A binder for this site on the penicillinase repressor from Faecalibaculum faces a largely helical surface crowded with charged and polar side chains. Covering such groups strips away their water, a cost that new interactions have to repay.

Target sequence: MKKFTKKESQVMDILWCEGKPLTAREISDRISEMSVYSVQQVLSRLLEGNIIQVAGITHNRNAIARQYEPSMQEADYLASIANSRETCRLFAQNFVDAGASLEELNELEARIRTRIRELKDQSS

Starting antibody Fv: VH: QITLKESGPTLVKPTQTLTLTCTFSGFSKSEYVSGDSWIRQPPGKALEWLASILLSGKKYYNPSLKSRLTVTKDTSKNQVVLTMTNMDPVDTATYYCARALNDYLEYWGQGTLVTVSS VL: DIQMTQSPSSLSTSVGDRVTITCRASQDIADVLAWYQQKPGKAPKLLIYDADSLQSGVASRFSGSGSGTDFTFTISSLQPEDVATYFCQQGYGPPLTFGQGTKLEIK

Predicted complex (target, then binder):
């Protein structure tokens, strides 16, 4: 997974934080250093890369505007570019605390128990 | 490597419609491509932006020329097409296509001189 | 519309000299400004983006600075191959606009 550019990160941070679909204008309103035009350029790249998707259409003044939402969760992105032990630990915590279903938690617990047993056997 | 080539007529008569095609080759799926633009430069004069089309399909036109311009994209042919109606001798210029990375025009075609005369 | 006013319109100087070109936007464009080099009969070449960032493969003697409305392009030590027309372009929003250019020549 390629790292986001600064502008891509700014747009994605807004979309991940907002929790509802936004238009390019609404995103630009939240980023003081980016014009609607700059936001449109970033959204085009993110859409082509399947990082975001069109969630709907709204009528705004004289035009129809697309509403965008993430296709990728923030933790999935951060996990895809992570290369440090501390970052990986933080991703695991976020998964447990916010993203995991009961089924996923049970599967993870089983993996953890198995690994702990392996490490105890190696310390003998 | 990315290359861009403009193609179309080099001579048109006043009132005719100009159609220019930009063909992209060597393009791989780039994480930073934002869209494609048409720019013209009359002999000895400044560059003038005509139109842009983003990857999403959103289009932008120079407002002074908007009624005369249409930009379209054919992704199956890796082409972007500009149509400009009602040509006049003042429209004589070198026409460039360019591909934007982020907000800026990193890749340019060689340009094609279009002369408008009777 | 955002108008770009560039100065000087032409400049003649010697190899090794420092060259300074300015560009002023009619409104705040943050740092969304590029500098291009155009040699006769050739397409423009991007040198500087985001006002002060050097494009890959461009010599380090080229630099840019500024934000908001006032921008400066500098060649620290002019070389013979730098004879060209230089111009700025705002990427902040449509219509995208260019400075009229500065023709740089060697005495």
């Amino acid at each position: 997974m390629k790292k986001f550019t600064k502008k891509e990160s700014q747009v994605m941070d807004i979309l991940w934080c907002e929790g509802k679909p936004l238009t390019a204008r609404e995103i630009s309103d939240r980023i003081s250093e980016m014009s609607v035009y700059s936001v449109q350029q970033v959204l085009s790249r993110l859409l082509e890369g399947n990082i975001i998707q069109v969630a709907g259409i709204t009528h705004n003044r004289n035009a129809i505007a697309r509403q965008y939402e993430p296709s990728m969760q923030e933790a999935d992105y951060l996990a895809s570019i992570a290369n440090s032990r501390e970052t990986c630990r933080l991703f695991a915590q976020n998964f447990v605390d916010a993203g995991a279903s009961l089924e996923e938690l049970n599967e993870l617990e089983a993996r953890i128990r198995t690994r702990i047993r392996e490490l105890k056997d190696q310390s003998s | 490597q990315i290359t861009l080539k403009e193609s179309g007529p080099t001579l048109v008569k006043p009132t005719q419609t100009l159609t220019l095609t930009c063909t992209f080759s060597g393009f791989s799926k780039s994480e930073y491509v934002s869209g494609d633009s048409w720019i013209r430069q009359p002999p000895g004069k400044a560059l003038e932006w005509l139109a842009s089309i983003l990857l999403s399909g959103k289009k932008y036109y120079n407002p002074s020329l908007k009624s005369r311009l249409t930009v379209t994209k054919d992704t199956s042919k890796n082409q972007v097409v500009l149509t400009m109606t009602n040509m006049d001798p003042v429209d004589t210029a070198t026409y460039y296509c360019a591909r934007a990375l982020n907000d800026y025009l990193e890749y340019w075609g060689q340009g094609t001189l279009v002369t408008v005369s009777s | 519309d955002i108008q770009m006013t560039q100065s000087p319109s032409s400049l003649s100087t010697s190899v090794g000299d420092r060259v300074t070109i300015t560009c002023r936007a009619s409104q705040d464009i943050a740092d969304v400004l590029a500098w291009y080099q155009q040699k006769p009969g050739k397409a423009p070449k991007l040198l500087i983006y985001d006002a002060d960032s050097l494009q890959s493969g461009v010599a380090s003697r080229f630099s840019g600075s500024g934000s908001g409305t006032d921008f400066t392009f500098t060649i620290s030590s002019l070389q013979p191959e730098d004879v060209a027309t230089y111009f700025c372009q705002q990427g902040y929003g449509p219509p995208l606009t260019f400075g009229q250019g500065t023709k740089l020549e060697i005495k």

Binder residues are marked HC (heavy chain) or LC (light chain), and unmarked residues belong to the target. Numbering runs sequentially along each chain and follows no antibody scheme. Nothing here is measured: the structures are computed, and every binding outcome is inferred from them. Each variant is built on the best design so far, the incumbent, which is initially the starting Fv.

The variant with tyrosine in place of both HC Leu55 and LC Leu96 is predicted to bind less avidly than the incumbent. HC Leu55, in CDR-H2, rests against Glu48, and LC Leu96, in CDR-L3, against Tyr37. The larger rings may crowd these spots, but the variant has no reliable pose, and neither change can be blamed alone.

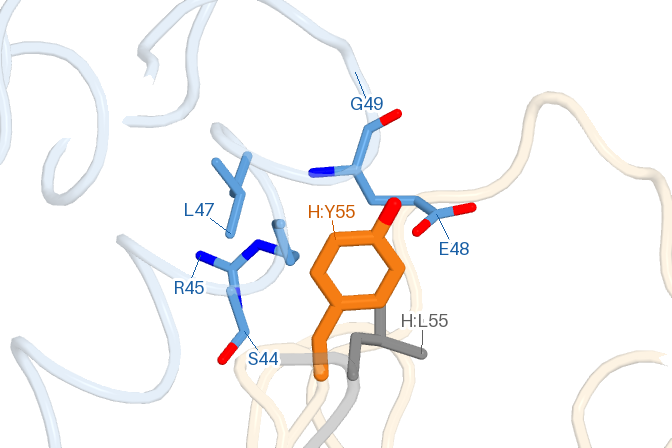
Tyrosine (orange) in place of HC Leu55 (gray), overlaid on the incumbent's pose, with target Ser44, Arg45 and Glu48 in blue. Dashes in these pictures mark polar contacts in a single prediction; the text goes by what most predictions agree on, which may be fewer bonds.

With leucine in place of LC Tyr92, predicted binding goes down. This CDR-L3 tyrosine lies against Ser35 and also makes a backbone hydrogen bond to it. Leucine has the same backbone yet yields no dependable pose, which suggests that the ring helps seat the loop.

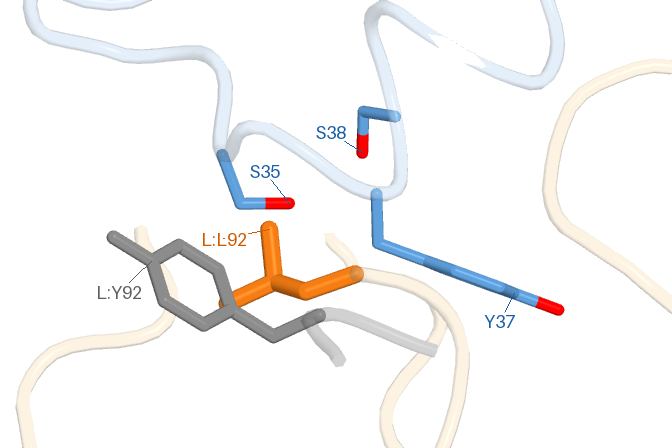
Leucine in place of LC Tyr92, overlaid on the incumbent's pose near target Ser35, Tyr37 and Ser38.

For the variant with histidine in place of HC Leu55 and tyrosine in place of LC Leu96, the computed affinity declines. Its placement is too uncertain to show what replaces the leucine contacts with Glu48 and Tyr37. LC Tyr96, shared with the first variant, is a plausible cause.

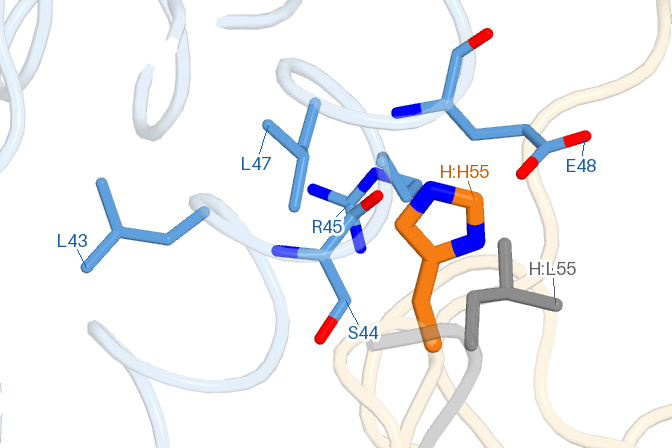
Histidine in place of HC Leu55, overlaid on the incumbent's pose near target Ser44, Leu47 and Glu48.

Arginine in place of HC Lys58, with leucine in place of LC Tyr92, amounts to a predicted setback. The CDR-H2 lysine leans on Gln40 in the incumbent, while the variant finds no trustworthy pose. The leucine is already unfavorable alone, so little can be said about the arginine.

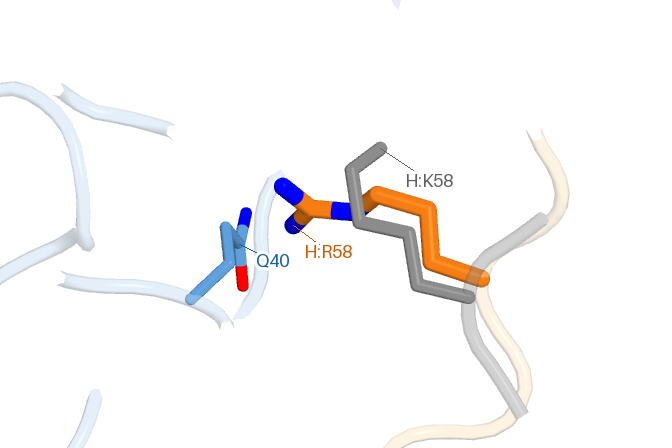
Arginine in place of HC Lys58, overlaid on the incumbent's pose beside target Gln40.

The variant with leucine in place of HC Lys29 and alanine in place of HC Asn102 is expected to bind worse. The CDR-H1 lysine only grazes Lys2, whereas the CDR-H3 asparagine hydrogen-bonds to Arg45. Losing that amide may be the greater cost, though no reliable pose confirms it.

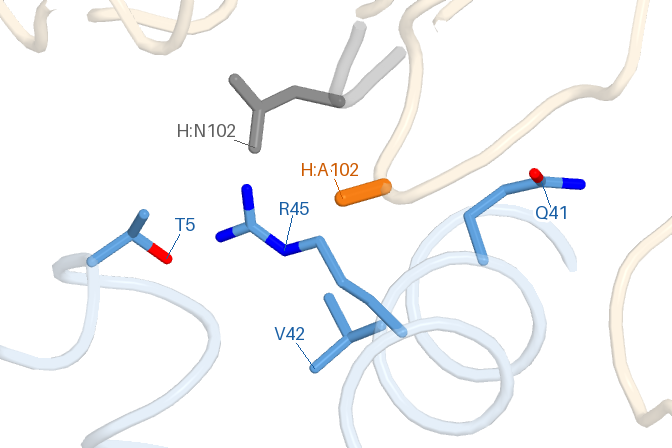
Alanine in place of HC Asn102, with target Thr5, Gln41, Val42 and Arg45.

The variant with proline in place of HC Lys58 and asparagine in place of LC Val32 is predicted to bind more avidly than the incumbent. The CDR-L1 valine has no lasting target contact, but the asparagine hydrogen-bonds to Lys7 and the backbone of Glu33, as suits an amide that can both accept and donate. The proline only brushes Gln40, while CDR-H1 gains contacts with Glu48 and Gln41. The new polar bonds may explain the gain, although the changes are not tested separately. Both carry forward.

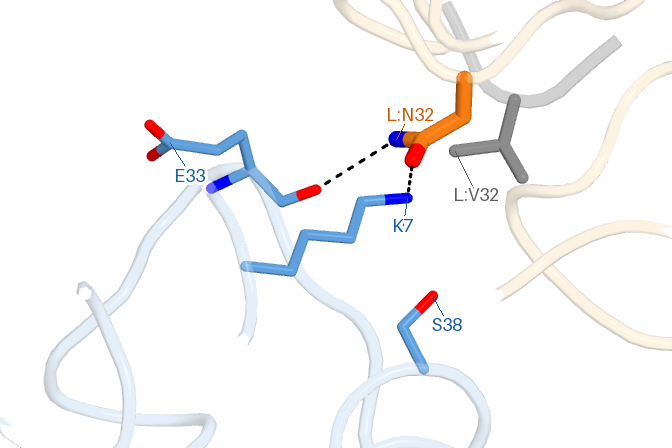
Asparagine in place of LC Val32, with target Lys7, Glu33 and Ser38.

With alanine in place of HC Pro58 and tyrosine in place of LC Leu96, modelled binding goes down. The alanine loses the faint contact with Gln40, and the tyrosine trades packing against Tyr37 for a hydrogen bond to Gln41. Heavy-chain contacts also shift, with HC Leu54 leaving Gln41 and HC Leu101 meeting Arg45. All three variants containing LC Tyr96 fare worse, suggesting that leucine fits better here.

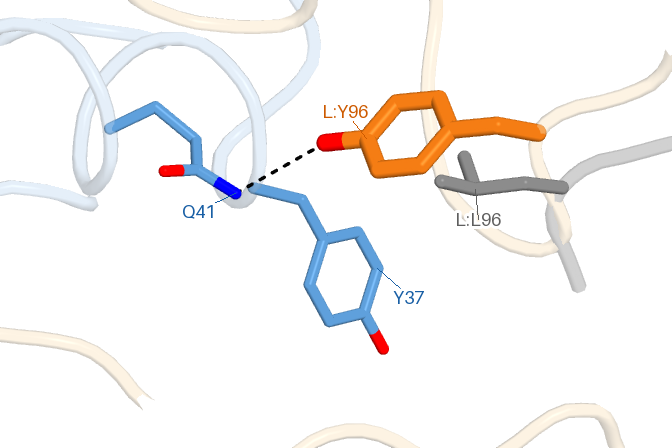
Tyrosine in place of LC Leu96, with target Tyr37 and Gln41.

For the variant with tryptophan in place of HC Asp103, the predicted affinity declines sharply. This CDR-H3 aspartate forms salt bridges with both Lys7 and Arg45. A bulky, neutral indole can replace neither, and no convincing pose emerges.

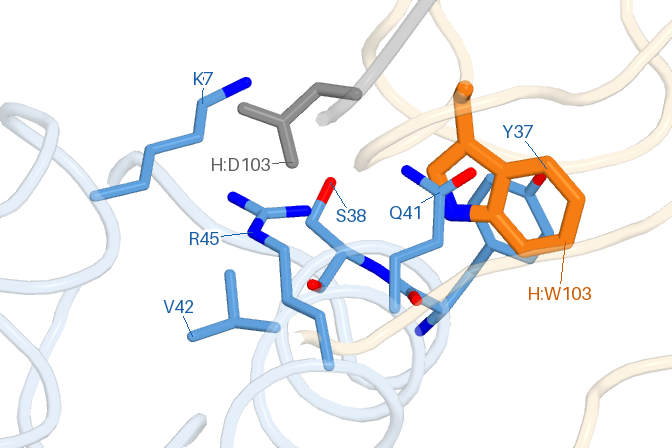
Tryptophan in place of HC Asp103, overlaid on the incumbent's pose near target Lys7, Gln41 and Arg45.

Asparagine in place of HC Leu55 is a predicted improvement. Where leucine simply rests against Glu48, asparagine hydrogen-bonds to it and adds a backbone hydrogen bond to Ser44. A polar group probably suits the neighboring carboxylate better than a hydrocarbon does. HC Ser34 also gains a backbone bond to Ser44, while those from HC Val33 to Glu48 and LC Tyr92 to Ser38 are lost. This variant becomes the incumbent.

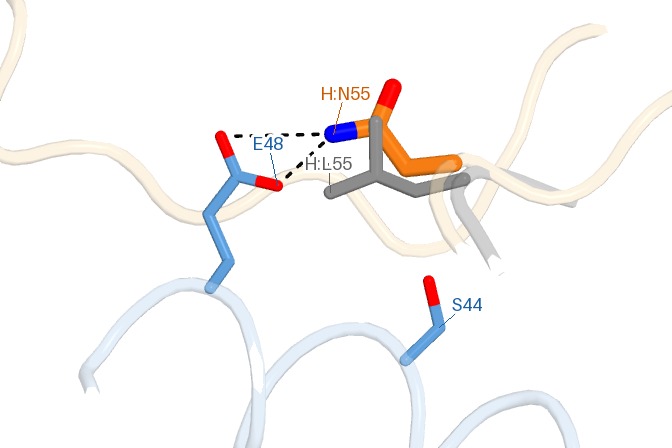
Asparagine in place of HC Leu55, with target Ser44 and Glu48.

The variant with tyrosine in place of HC Asp103 is expected to bind far worse. It lacks the charge that pairs with Lys7 and Arg45, and it cannot be placed reliably. A hydroxyl on a large ring is apparently no substitute for a compact carboxylate.

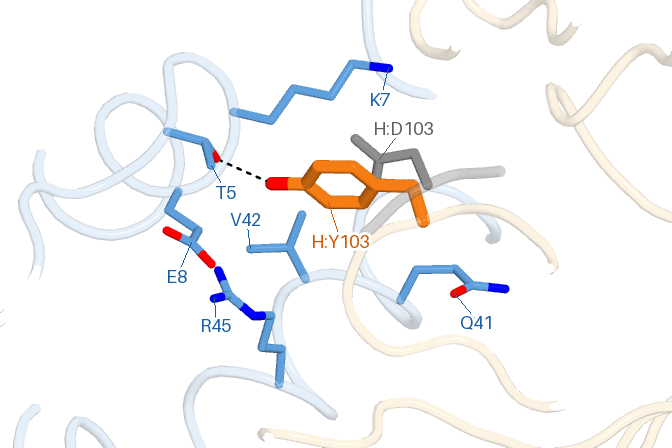
Tyrosine in place of HC Asp103, with target Lys7, Gln41 and Arg45.

The variant with aspartate in place of HC Tyr32 and isoleucine in place of HC Asp103 is predicted to bind less avidly than the incumbent. The CDR-H1 tyrosine spans Arg45, Glu48 and Gly49; its replacement reaches only the first two, with a backbone hydrogen bond to Arg45. The isoleucine nestles against Lys7, Gln41 and Val42 and makes a backbone bond to Gln41, which probably does not repay the lost salt bridges. Either change may contribute.

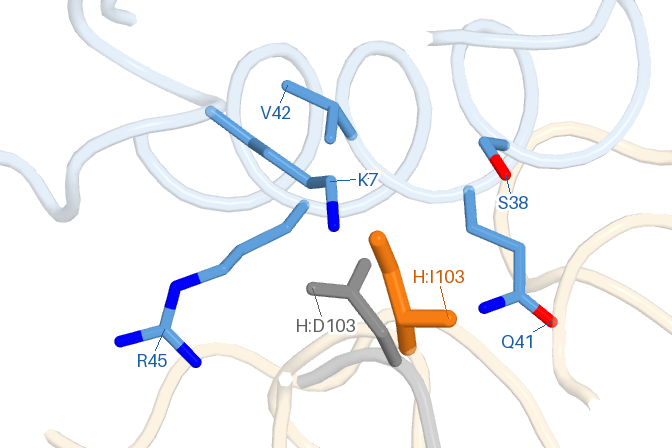
Isoleucine in place of HC Asp103, with target Lys7, Gln41, Val42 and Arg45.

With aspartate in place of HC Tyr32 and threonine in place of HC Ser56, computed binding goes down. The aspartate only skims Arg45 and Glu48, giving up the ring's broad contact and perhaps repelling the glutamate. In CDR-H2, threonine still hydrogen-bonds to Ser44 and now touches Leu47, but lacks the serine's backbone bonds to Ser44 and Arg66. HC Ser34 and HC Asn55 lose their backbone bonds to Ser44 too, so the cost may be shared.

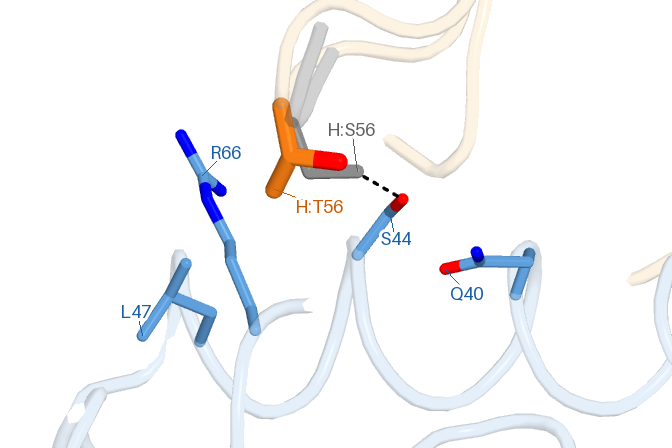
Threonine in place of HC Ser56, with target Gln40, Ser44, Leu47 and Arg66.

For the variant with proline in place of HC Ser34 and asparagine in place of HC Asp103, the modelled affinity declines. Proline sits against Gln41 and Arg45 but loses the CDR-H1 serine's hydrogen bonds to both. Asparagine hydrogen-bonds to Ser38, Gln41 and Arg45, yet forms no salt bridge. Its similarity in size to aspartate hints that charge itself matters, though the proline clouds the comparison.

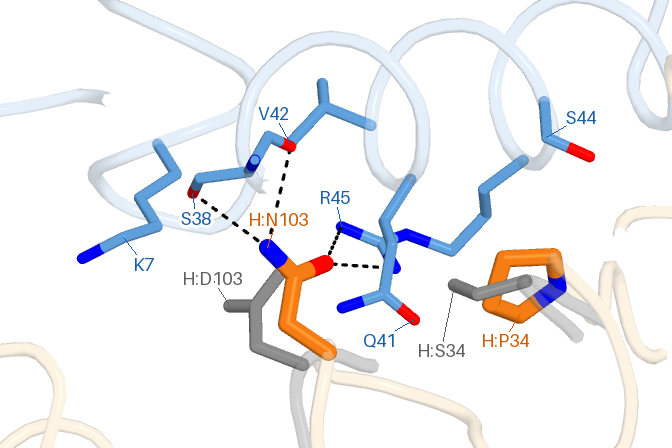
Asparagine in place of HC Asp103 and proline in place of HC Ser34, with target Lys7, Ser38, Gln41, Ser44 and Arg45.

Histidine in place of HC Asn55, with glutamate in place of LC Gly93, adds up to a predicted improvement. Histidine keeps the backbone bond to Ser44 and drops the hydrogen bond to Glu48, which regains its backbone bond from HC Val33. The CDR-L3 glutamate, like the glycine, only brushes Ser35 and Tyr37. These contacts do not clearly explain the gain. Both changes are kept.

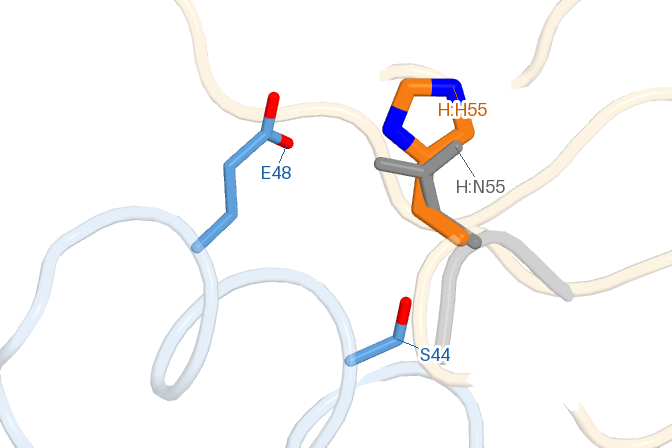
Histidine in place of HC Asn55, with target Ser44 and Glu48.

The best design overall thus adds HC His55, HC Pro58, LC Asn32 and LC Glu93 to the starting Fv. It is predicted to bind far better than the start, with moderate confidence in the modelled interface.

Final sequence: VH: QITLKESGPTLVKPTQTLTLTCTFSGFSKSEYVSGDSWIRQPPGKALEWLASILHSGPKYYNPSLKSRLTVTKDTSKNQVVLTMTNMDPVDTATYYCARALNDYLEYWGQGTLVTVSS VL: DIQMTQSPSSLSTSVGDRVTITCRASQDIADNLAWYQQKPGKAPKLLIYDADSLQSGVASRFSGSGSGTDFTFTISSLQPEDVATYFCQQGYEPPLTFGQGTKLEIK

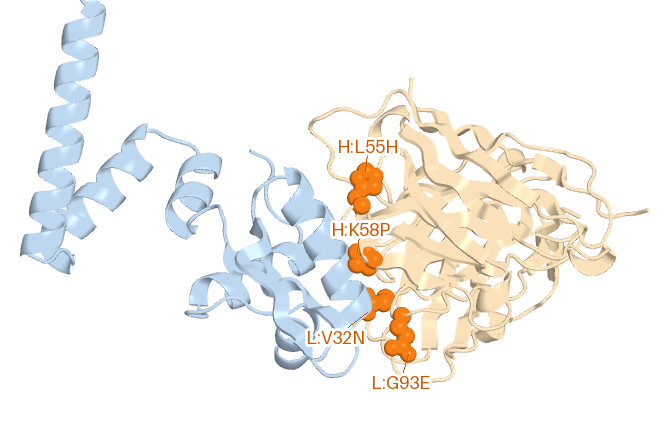
The final complex, with the target pale blue, the binder pale orange and side chains that differ from the start as orange spheres.

Above all, the predictions favor a compact acidic side chain at HC position 103, bridging Lys7 and Arg45, with LC Asn32 and LC Asp50 as further partners for Lys7. Along the helix from Gln41 to Gly49, they favor the broad ring of HC Tyr32, the small hydrogen-bonding HC Ser34 and HC Ser56, and a polar asparagine or histidine at HC position 55. Around Ser35 and Tyr37, they favor keeping the aromatic LC Tyr92 and the aliphatic LC Leu96.

The predictions argue most strongly against a large aromatic in place of HC Asp103, and also against leucine in place of LC Tyr92. Tyrosine at LC position 96 and aspartate at HC position 32 look unfavorable too, although that evidence, like the case for the two serines, comes only from paired changes.